# Interface mutations in a minibinder against an archaeal DUF1922 protein

An arginine projecting from a helix marked the binding site on the target, an archaeal DUF1922 domain-containing protein. It offered both a charged tip for pairing and a long aliphatic stem for nonpolar contact.

Target sequence: MKDRYVVAECPRCHTLLVADARYKSKTCPKCGSRIPIDSLKVIQTARDSREARMILSEAKARRGGVGPKMI

Starting minibinder, 76 residues: MEEEFTKEEKKSFKKELEKIAKANGLDFEAILKSAADSGDDDTSKILEEFQEAVNNGDVSKAIDLGAIFILQYMDD

This is the structural model for those sequences.
Amino acid sequence: MKDRYVVAECPRCHTLLVADARYKSKTCPKCGSRIPIDSLKVIQTARDSREARMILSEAKARRGGVGPKMI
Amino acid sequence: MEEEFTKEEKKSFKKELEKIAKANGLDFEAILKSAADSGDDDTSKILEEFQEAVNNGDVSKAIDLGAIFILQYMDD
């Protein structure tokens, strides 16, 4: 995978998360499930932490209708 | 030879992230502790990069990584 990060949805609890594409799995920060990176519901990949933050913040705002404050 | 970063600069990074977390109903120190206790290699690597950015005074990277942690632990 060319990009460093994957911004995705946990397939178990549907929370939004960022995973490091160099690893084979991600433990969901909300439900604690270990999810193979290939099983994540990918929203978008990101080249660096700045892009990952922007994608994650936008996805959170779309879901909640009110964006994260000061992020 | 001493650290180049002032106490005010290091304090500002922490205060800003604590403020952001608080505005979203979260405790930033608790988030970092939870990430450290996760045992997840992916999370540990990102946390390590965050701590390194703070120590080096890389404000932009520290804020980006800190915000990622806050966003992941926010309820939708």

All structures and outcomes were computed rather than measured, with each mutant's effect inferred from its predicted interface. Each mutant was made from, and compared with, the best design so far. Mutations always refer to the binder.

## The target's strands and adjoining loops

Q72N shortened a glutamine in binder helix 4 that touched target Leu17 and hydrogen-bonded to the Val18 backbone. With it in place, the binder was predicted to bind better, and the mutation was kept. Asn72 retained these contacts and added target Pro29, suggesting that the shorter amide fitted more closely against the strand.

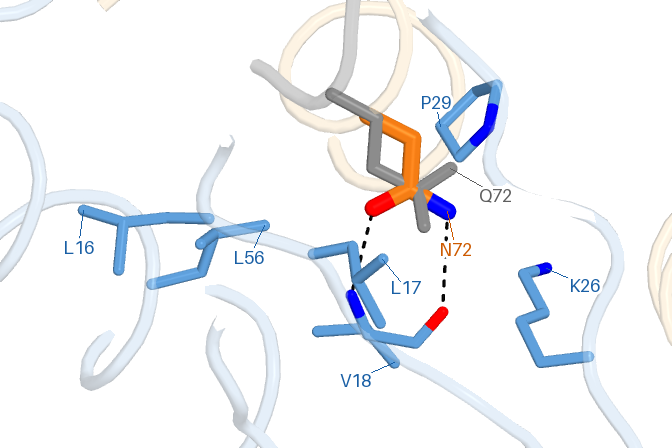
Q72N beside target Leu17, Val18 and Pro29, with the old side chain in gray, the new one in orange and target residues in blue. Only one of the repeated predictions is pictured each time, with dashes for its possible hydrogen bonds; a bond that most other predictions lack is treated as absent in the text.

D41P+D42Q changed the start of binder helix 3, where Asp41 touched target Tyr23, and Asp42 contacted target Asp20 and Tyr23 and formed a salt bridge with Lys26. Predicted binding was enhanced, and both mutations were carried forward. Pro41 stayed against Tyr23, while Gln42 gave up the salt bridge but reached target Ala19 and bonded to the backbones of Asp20 and Ser25. Removing negative charge near Asp20 may have helped, as may proline's suitability for a helix start.

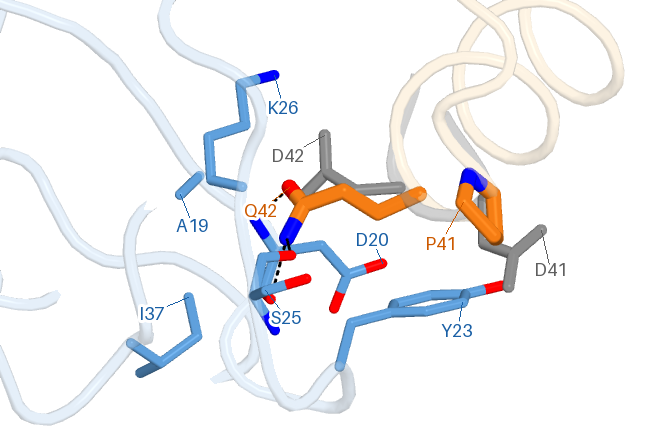
D41P+D42Q with target Ala19, Asp20, Tyr23, Ser25 and Lys26.

K45H+K61E replaced a helix 3 lysine lying against target Tyr23 and a helix 4 lysine grazing target Ser49. The swap left a stronger predicted binder and was retained. His45 kept the tyrosine contact and hydrogen-bonded to target Arg22, while Glu61 bonded to Ser49. Either new bond, or less positive charge facing an arginine-rich surface, could explain the gain.

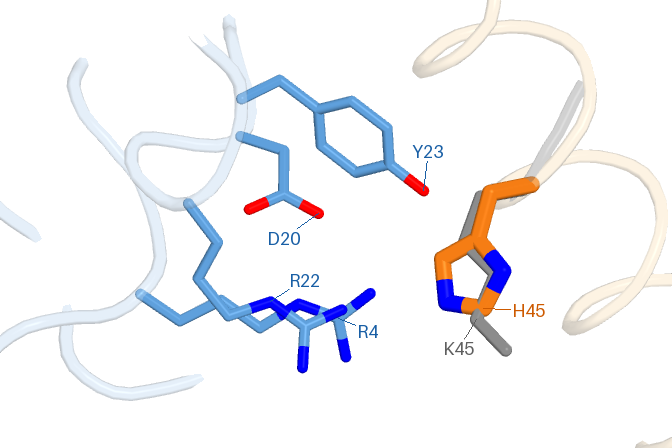
K45H with target Arg4, Asp20, Arg22 and Tyr23.

## The binder's first helix and C-terminal region

The binder was next altered by A23L+E49S+D75K. Ala23 in helix 1 had brushed target Lys69 and Met70, Glu49 in helix 3 had paired with target Arg4, and Asp75 in the tail had skimmed target Lys60. The modelled grip loosened, and the mutant was dropped. Leu23 rested on Met70, but Ser49 and Lys75 made no lasting contact. The lost salt bridge or the added positive charge may have been responsible.

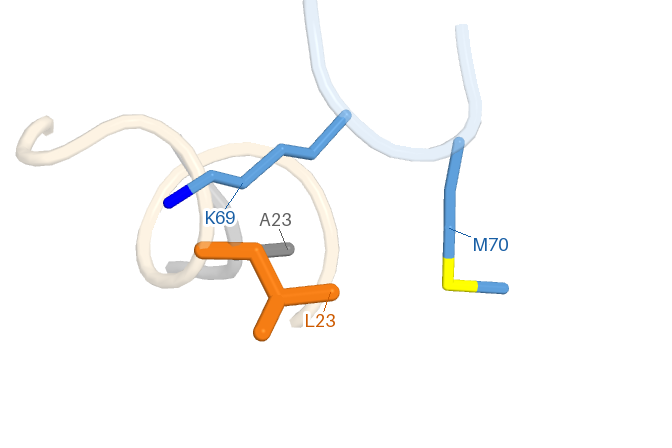
A23L beside target Lys69 and Met70.

L65I, at a helix 4 leucine resting against target Ser49, had essentially no effect on predicted binding and was not adopted. Ile65 only grazed the serine, suggesting that this contact contributed little.

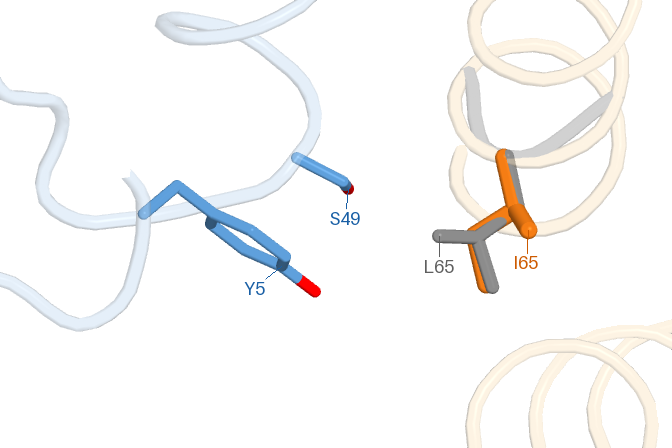
L65I with target Tyr5 and Ser49.

D76N neutralized the binder's last side chain. Asp76 had contacted target Thr15 and Leu16 and formed salt bridges with Lys60 and Arg63. The mutant was predicted to bind about equally well, and Asp76 stayed. Asn76 held only a hydrogen bond to Lys60, so the salt bridges seemed dispensable here, perhaps because chain ends tend to be mobile and solvated.

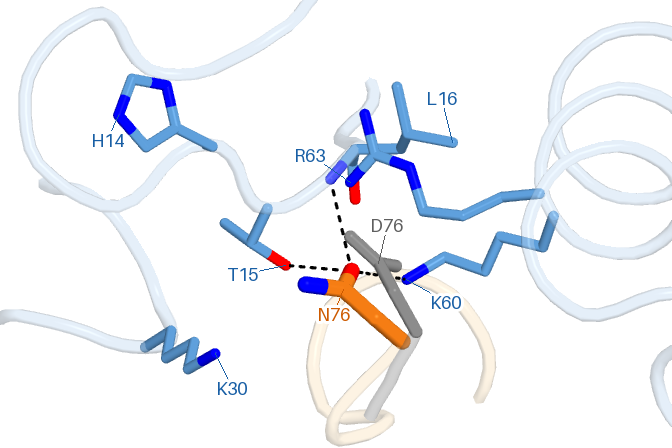
D76N among target Thr15, Leu16, Lys60 and Arg63.

A23L+Y73P enlarged the alanine near target Lys69 and Met70 and replaced a helix 4 tyrosine that leaned on target Pro29. Predicted binding was greatly diminished, and the mutant was discarded. No reliable bound arrangement emerged. Proline lacks a backbone amide hydrogen and may have disturbed the end of helix 4, although its effect was not isolated.

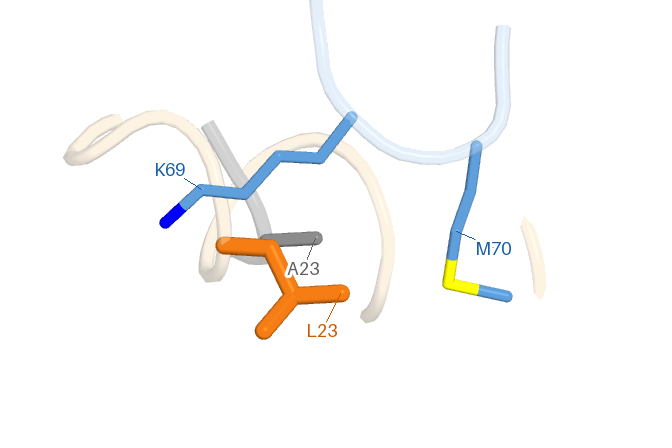
A23L with target Lys69 and Met70.

N24D+N72F replaced binder Asn24, in helix 1, and Asn72, which hydrogen-bonded to the target backbone at Lys69 and Val18, respectively. The exchange left a far weaker predicted binder, which was rejected. The complex was too uncertain for contacts to be assigned. Neither new side chain could donate a hydrogen bond as the amides could, and phenylalanine may also have crowded the strand.

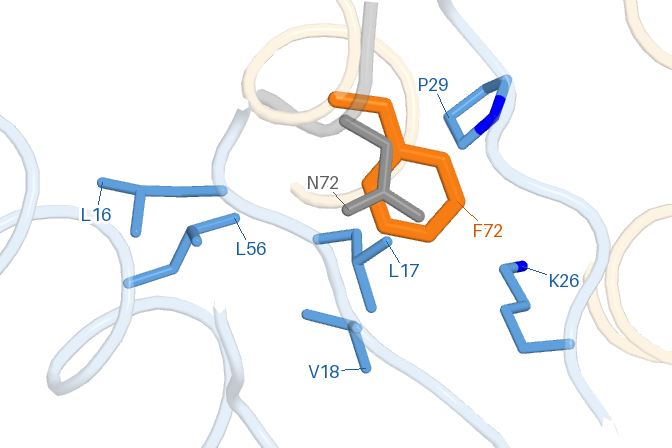
N72F with target Leu17, Val18 and Pro29.

## The periphery and the binder's tail

M1S+V59A+F69L altered the binder's N-terminus and two helix 4 residues, none in regular contact with the target. The modelled grip tightened, and all three mutations were kept. The new residues also stayed off the target, but binder Asp40 and Thr43 engaged target Lys26 and binder Ala23 met target Met70, while hydrogen bonds to target Thr27 and Arg50 were lost. Internal repacking was a possible cause, though no direct contact explained the gain.

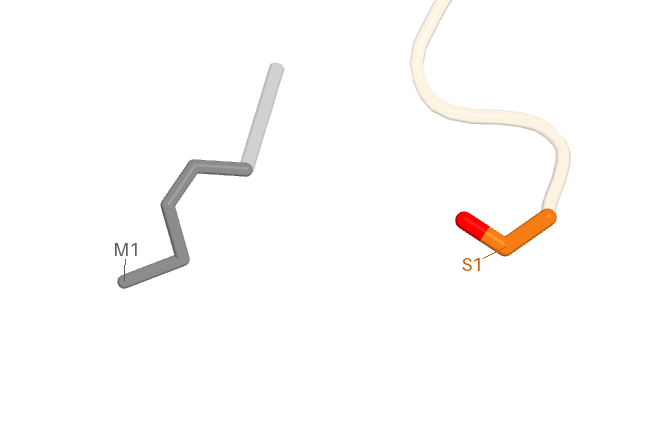
M1S, with the old binder laid onto the new pose and no target residue close enough to draw.

T43S+D76N changed the helix 3 threonine bonded to target Lys26 and the terminal aspartate that engaged target Leu16, Lys60 and Arg63. With this pair in place, the binder was expected to bind far worse, and neither mutation was kept. Both new residues made only marginal contact, and binder Asp40 lost its salt bridge to Lys26. Because D76N alone had been tolerated in an earlier design, T43S or the combination was the likelier cause.

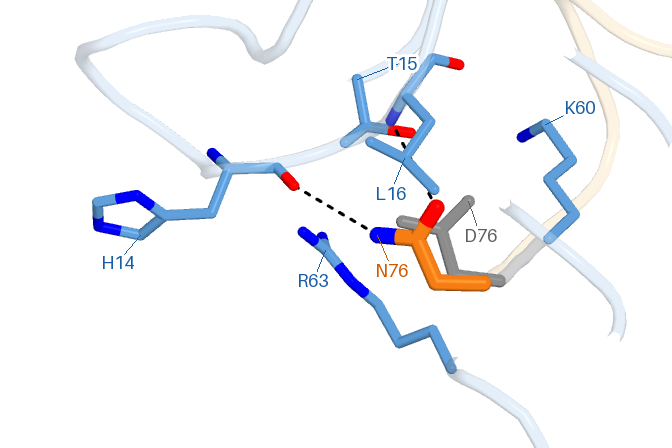
D76N with target Leu16, Lys60 and Arg63.

I46L+D76N combined the same tail mutation with one at a helix 3 isoleucine that had no persistent target contact. Predicted binding was roughly preserved, and the best design so far stood. Leu46 remained uninvolved, and Asn76 simply lay against target Arg63. The links from binder Asp40 and Thr43 to target Lys26 vanished here too, so their loss alone could not explain the preceding result.

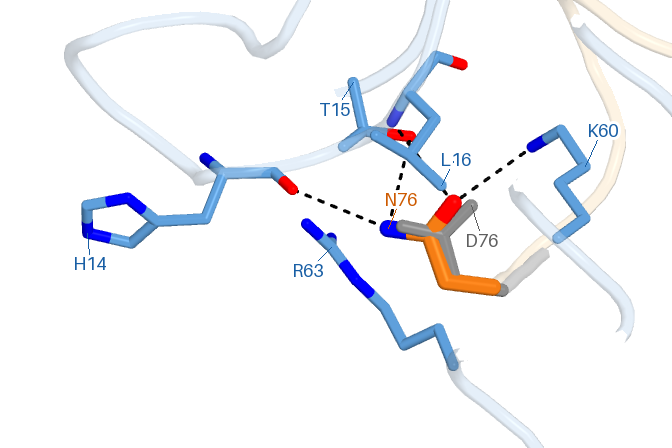
D76N near target His14, Thr15, Leu16, Lys60 and Arg63.

Swapping in D75P, at the tail aspartate that skimmed target Lys60, left a comparable predicted binder and was not carried forward. Pro75 touched Lys60 just as lightly, consistent with a minor role for this position.

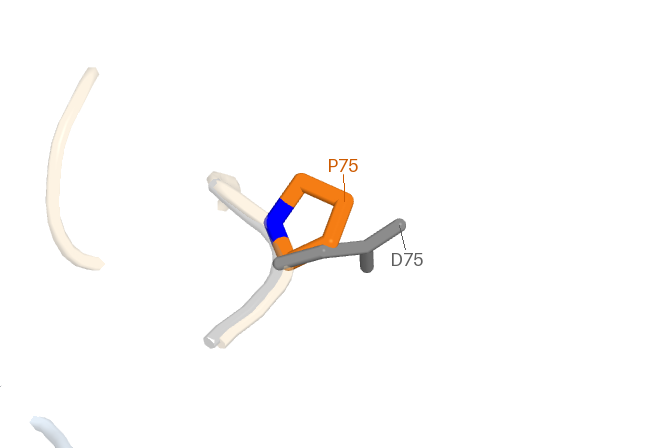
D75P, with no target residue near enough to draw.

E8K reversed a charge on binder helix 1, away from the target. The computed grip stayed much as it was, and Glu8 was retained. Lys8 likewise found no partner, probably being too distant to matter.

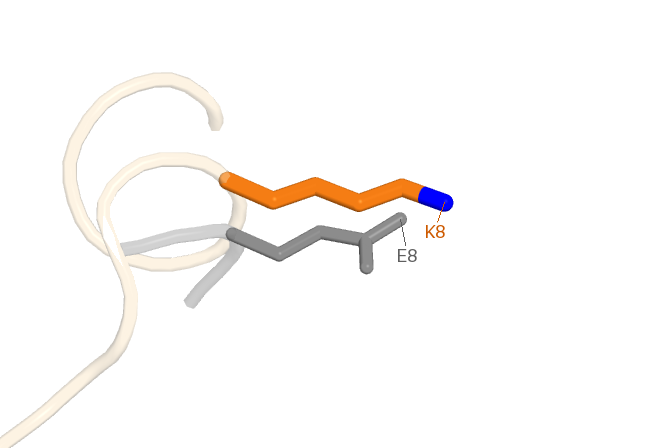
E8K, with no target residue within drawing range.

## The target's arginine patch and Tyr23 face

I63E+A67D placed acids in binder helix 4, where Ile63 grazed target Arg53 and Ala67 sat against it. The pair sharply weakened predicted binding and was dropped. Glu63 and Asp67 formed salt bridges with target Arg50 and Arg53, respectively, but the binder shifted, and its helix 1 lost contacts with target Met70 and Ile71. The new ion pairs apparently came at the expense of nonpolar fit.

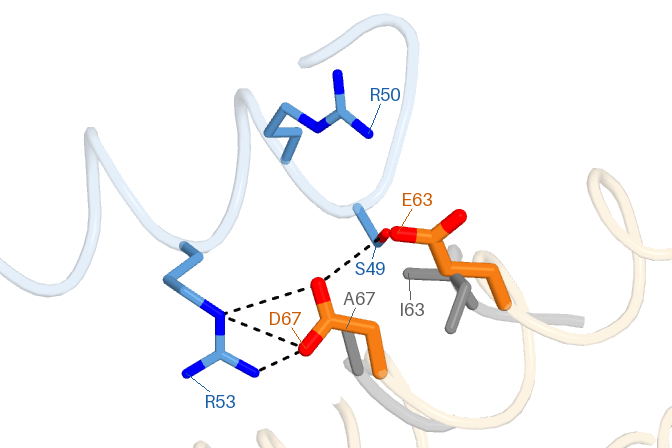
I63E+A67D with target Ser49, Arg50 and Arg53, the old binder laid onto the new pose.

Q42L+I63Y+I68L replaced the glutamine bonded to the target backbone at Asp20 and Ser25, the isoleucine near target Arg53, and a helix 4 isoleucine touching target Val18, Ser49 and Arg53. This mutant was predicted to bind much worse and was set aside. Leu42 lost the backbone bonds, Leu68 traded Val18 for target Ala52, and Tyr63 bonded to the backbone of target Met70. Losing the polar anchor at position 42 plausibly contributed, though the mutations were not tested separately.

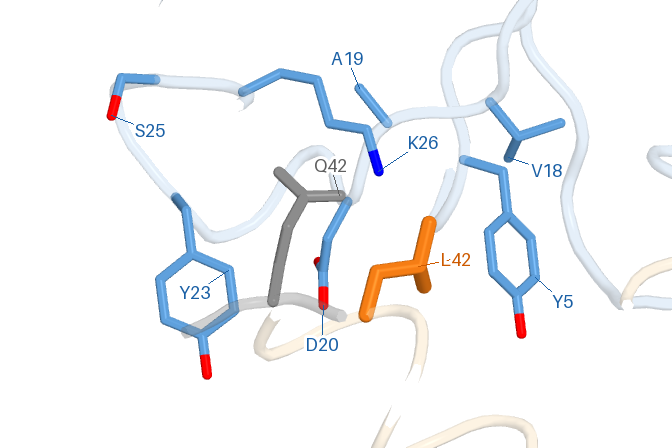
Q42L with target Tyr5, Val18, Ala19, Asp20 and Ser25.

D27S changed a binder loop residue that lay clear of the target. Predicted binding was essentially preserved, and the mutation was not taken up. Ser27 also made no stable contact, which probably explained the tolerance.

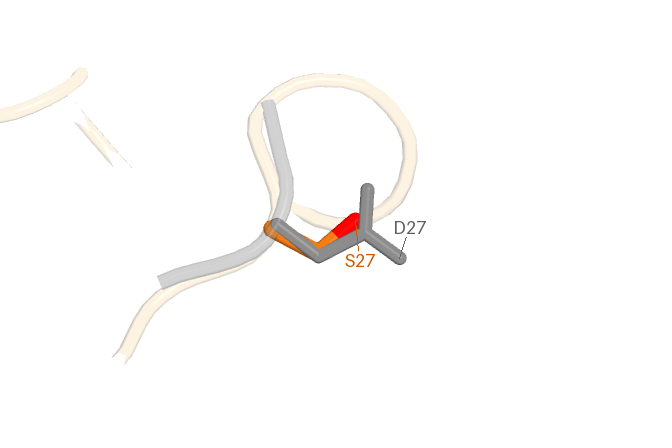
D27S, with no target residue close enough to show.

Q42R+E49D+D64Y changed the backbone-bonding glutamine, the glutamate paired with target Arg4, and the helix 4 aspartate bridging target Arg50 and Arg53. These swaps left a far weaker predicted binder and were discarded. The binder could not be placed with confidence. An arginine near target Lys26, a shorter reach toward Arg4 and the loss of an acid at the arginine patch were all possible causes.

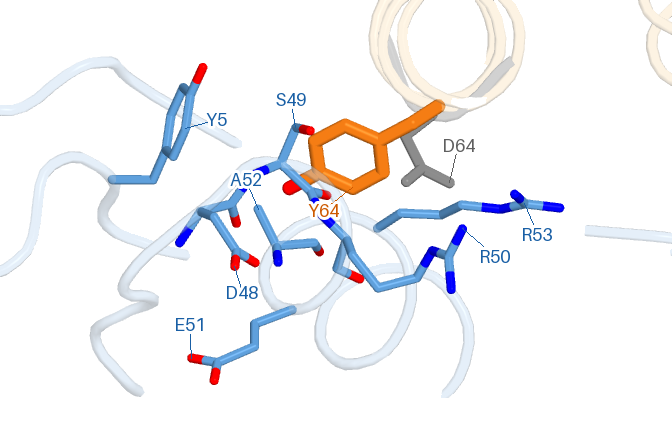
D64Y with target Ser49, Arg50 and Arg53, the mutant laid onto the earlier design's pose.

Q42N+L71D shortened the same glutamine and replaced a helix 4 leucine nestled among target Arg53, Leu56, Ser57, Lys60, Pro68 and Ile71. The modelled grip loosened greatly, and the mutant was rejected. Asn42 reproduced the glutamine's contacts, whereas Asp71 kept only Leu56 and a backbone-mediated bond to Lys60. Binder helix 1 also lost contacts with target Met70 and Ile71. Charge in a largely nonpolar pocket was the likelier explanation, although it was not isolated.

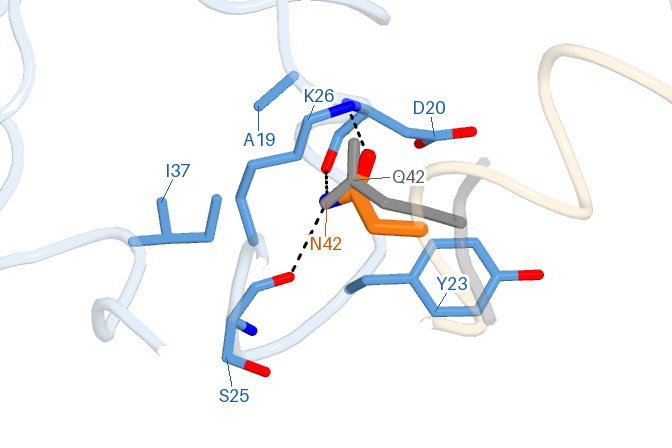
Q42N with target Ala19, Asp20, Tyr23, Ser25 and Lys26.

A23W+H45W replaced the alanine touching target Met70 and the histidine that engaged target Arg22 and Tyr23. The pair severely weakened predicted binding and was not kept. Trp23 contacted target Lys69 and Met70, but binder Ile20 lost its hold on Met70. Trp45 lay against target Arg4 and Tyr23 without the bond to Arg22. Either bulky ring may have displaced a more useful interaction.

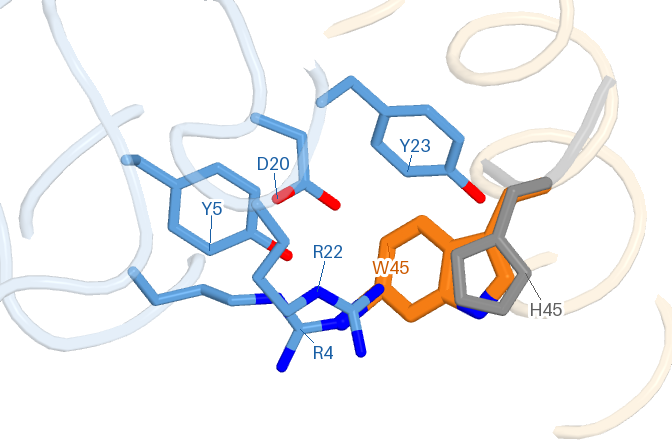
H45W with target Arg4, Arg22 and Tyr23.

## The whole interface

The best design overall carried M1S+D41P+D42Q+K45H+V59A+K61E+F69L+Q72N. It was predicted to bind far better than the starting design, with a confidently modelled interface.

Final sequence: SEEEFTKEEKKSFKKELEKIAKANGLDFEAILKSAADSGDPQTSHILEEFQEAVNNGDASEAIDLGAILILNYMDD

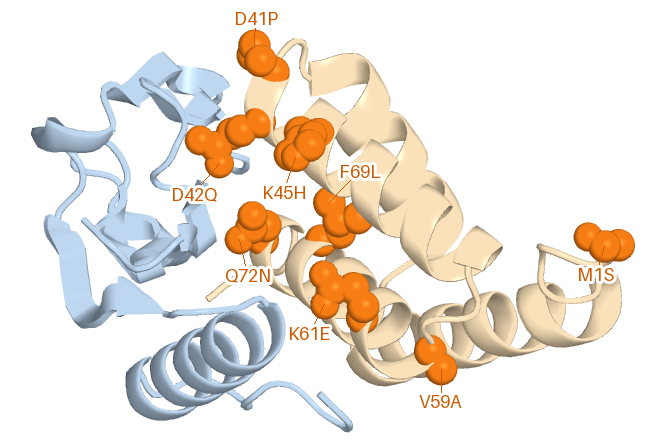
The final complex, with the target in pale blue, the binder in pale orange and side chains that differ from the start as orange spheres.

The predictions favored neutral amides at binder positions 24, 42 and 72 to hydrogen-bond with the target backbone. Of the retained mutations, only Q72N was tested alone, so most other preferences rested on combined mutants and their contacts. Around target Arg22 and Tyr23, the favored binder had Pro41 and His45. It met target Arg4 with Glu49, target Ser49 with Glu61, and target Arg50 and Arg53 with Asp64. Nonpolar contact came from binder Ala67, Ile68 and Leu71 along the target helix, binder Ile20 and a small Ala23 against the target's C-terminal loop, and binder Tyr73 on target Pro29. Binder Thr43 also appeared worth preserving.

The predictions disfavored mutants that replaced the anchoring amides with charged or hydrophobic side chains, put acids at binder positions 63 and 67 or at 71, enlarged position 23, or introduced tryptophan at 45 or proline at 73. The single mutations at positions 8, 27, 65, 75 and 76 made little difference. Although the site was rich in basic residues, added salt bridges did not ensure better predicted binding, and the favored designs kept their backbone hydrogen bonds and nonpolar fit together.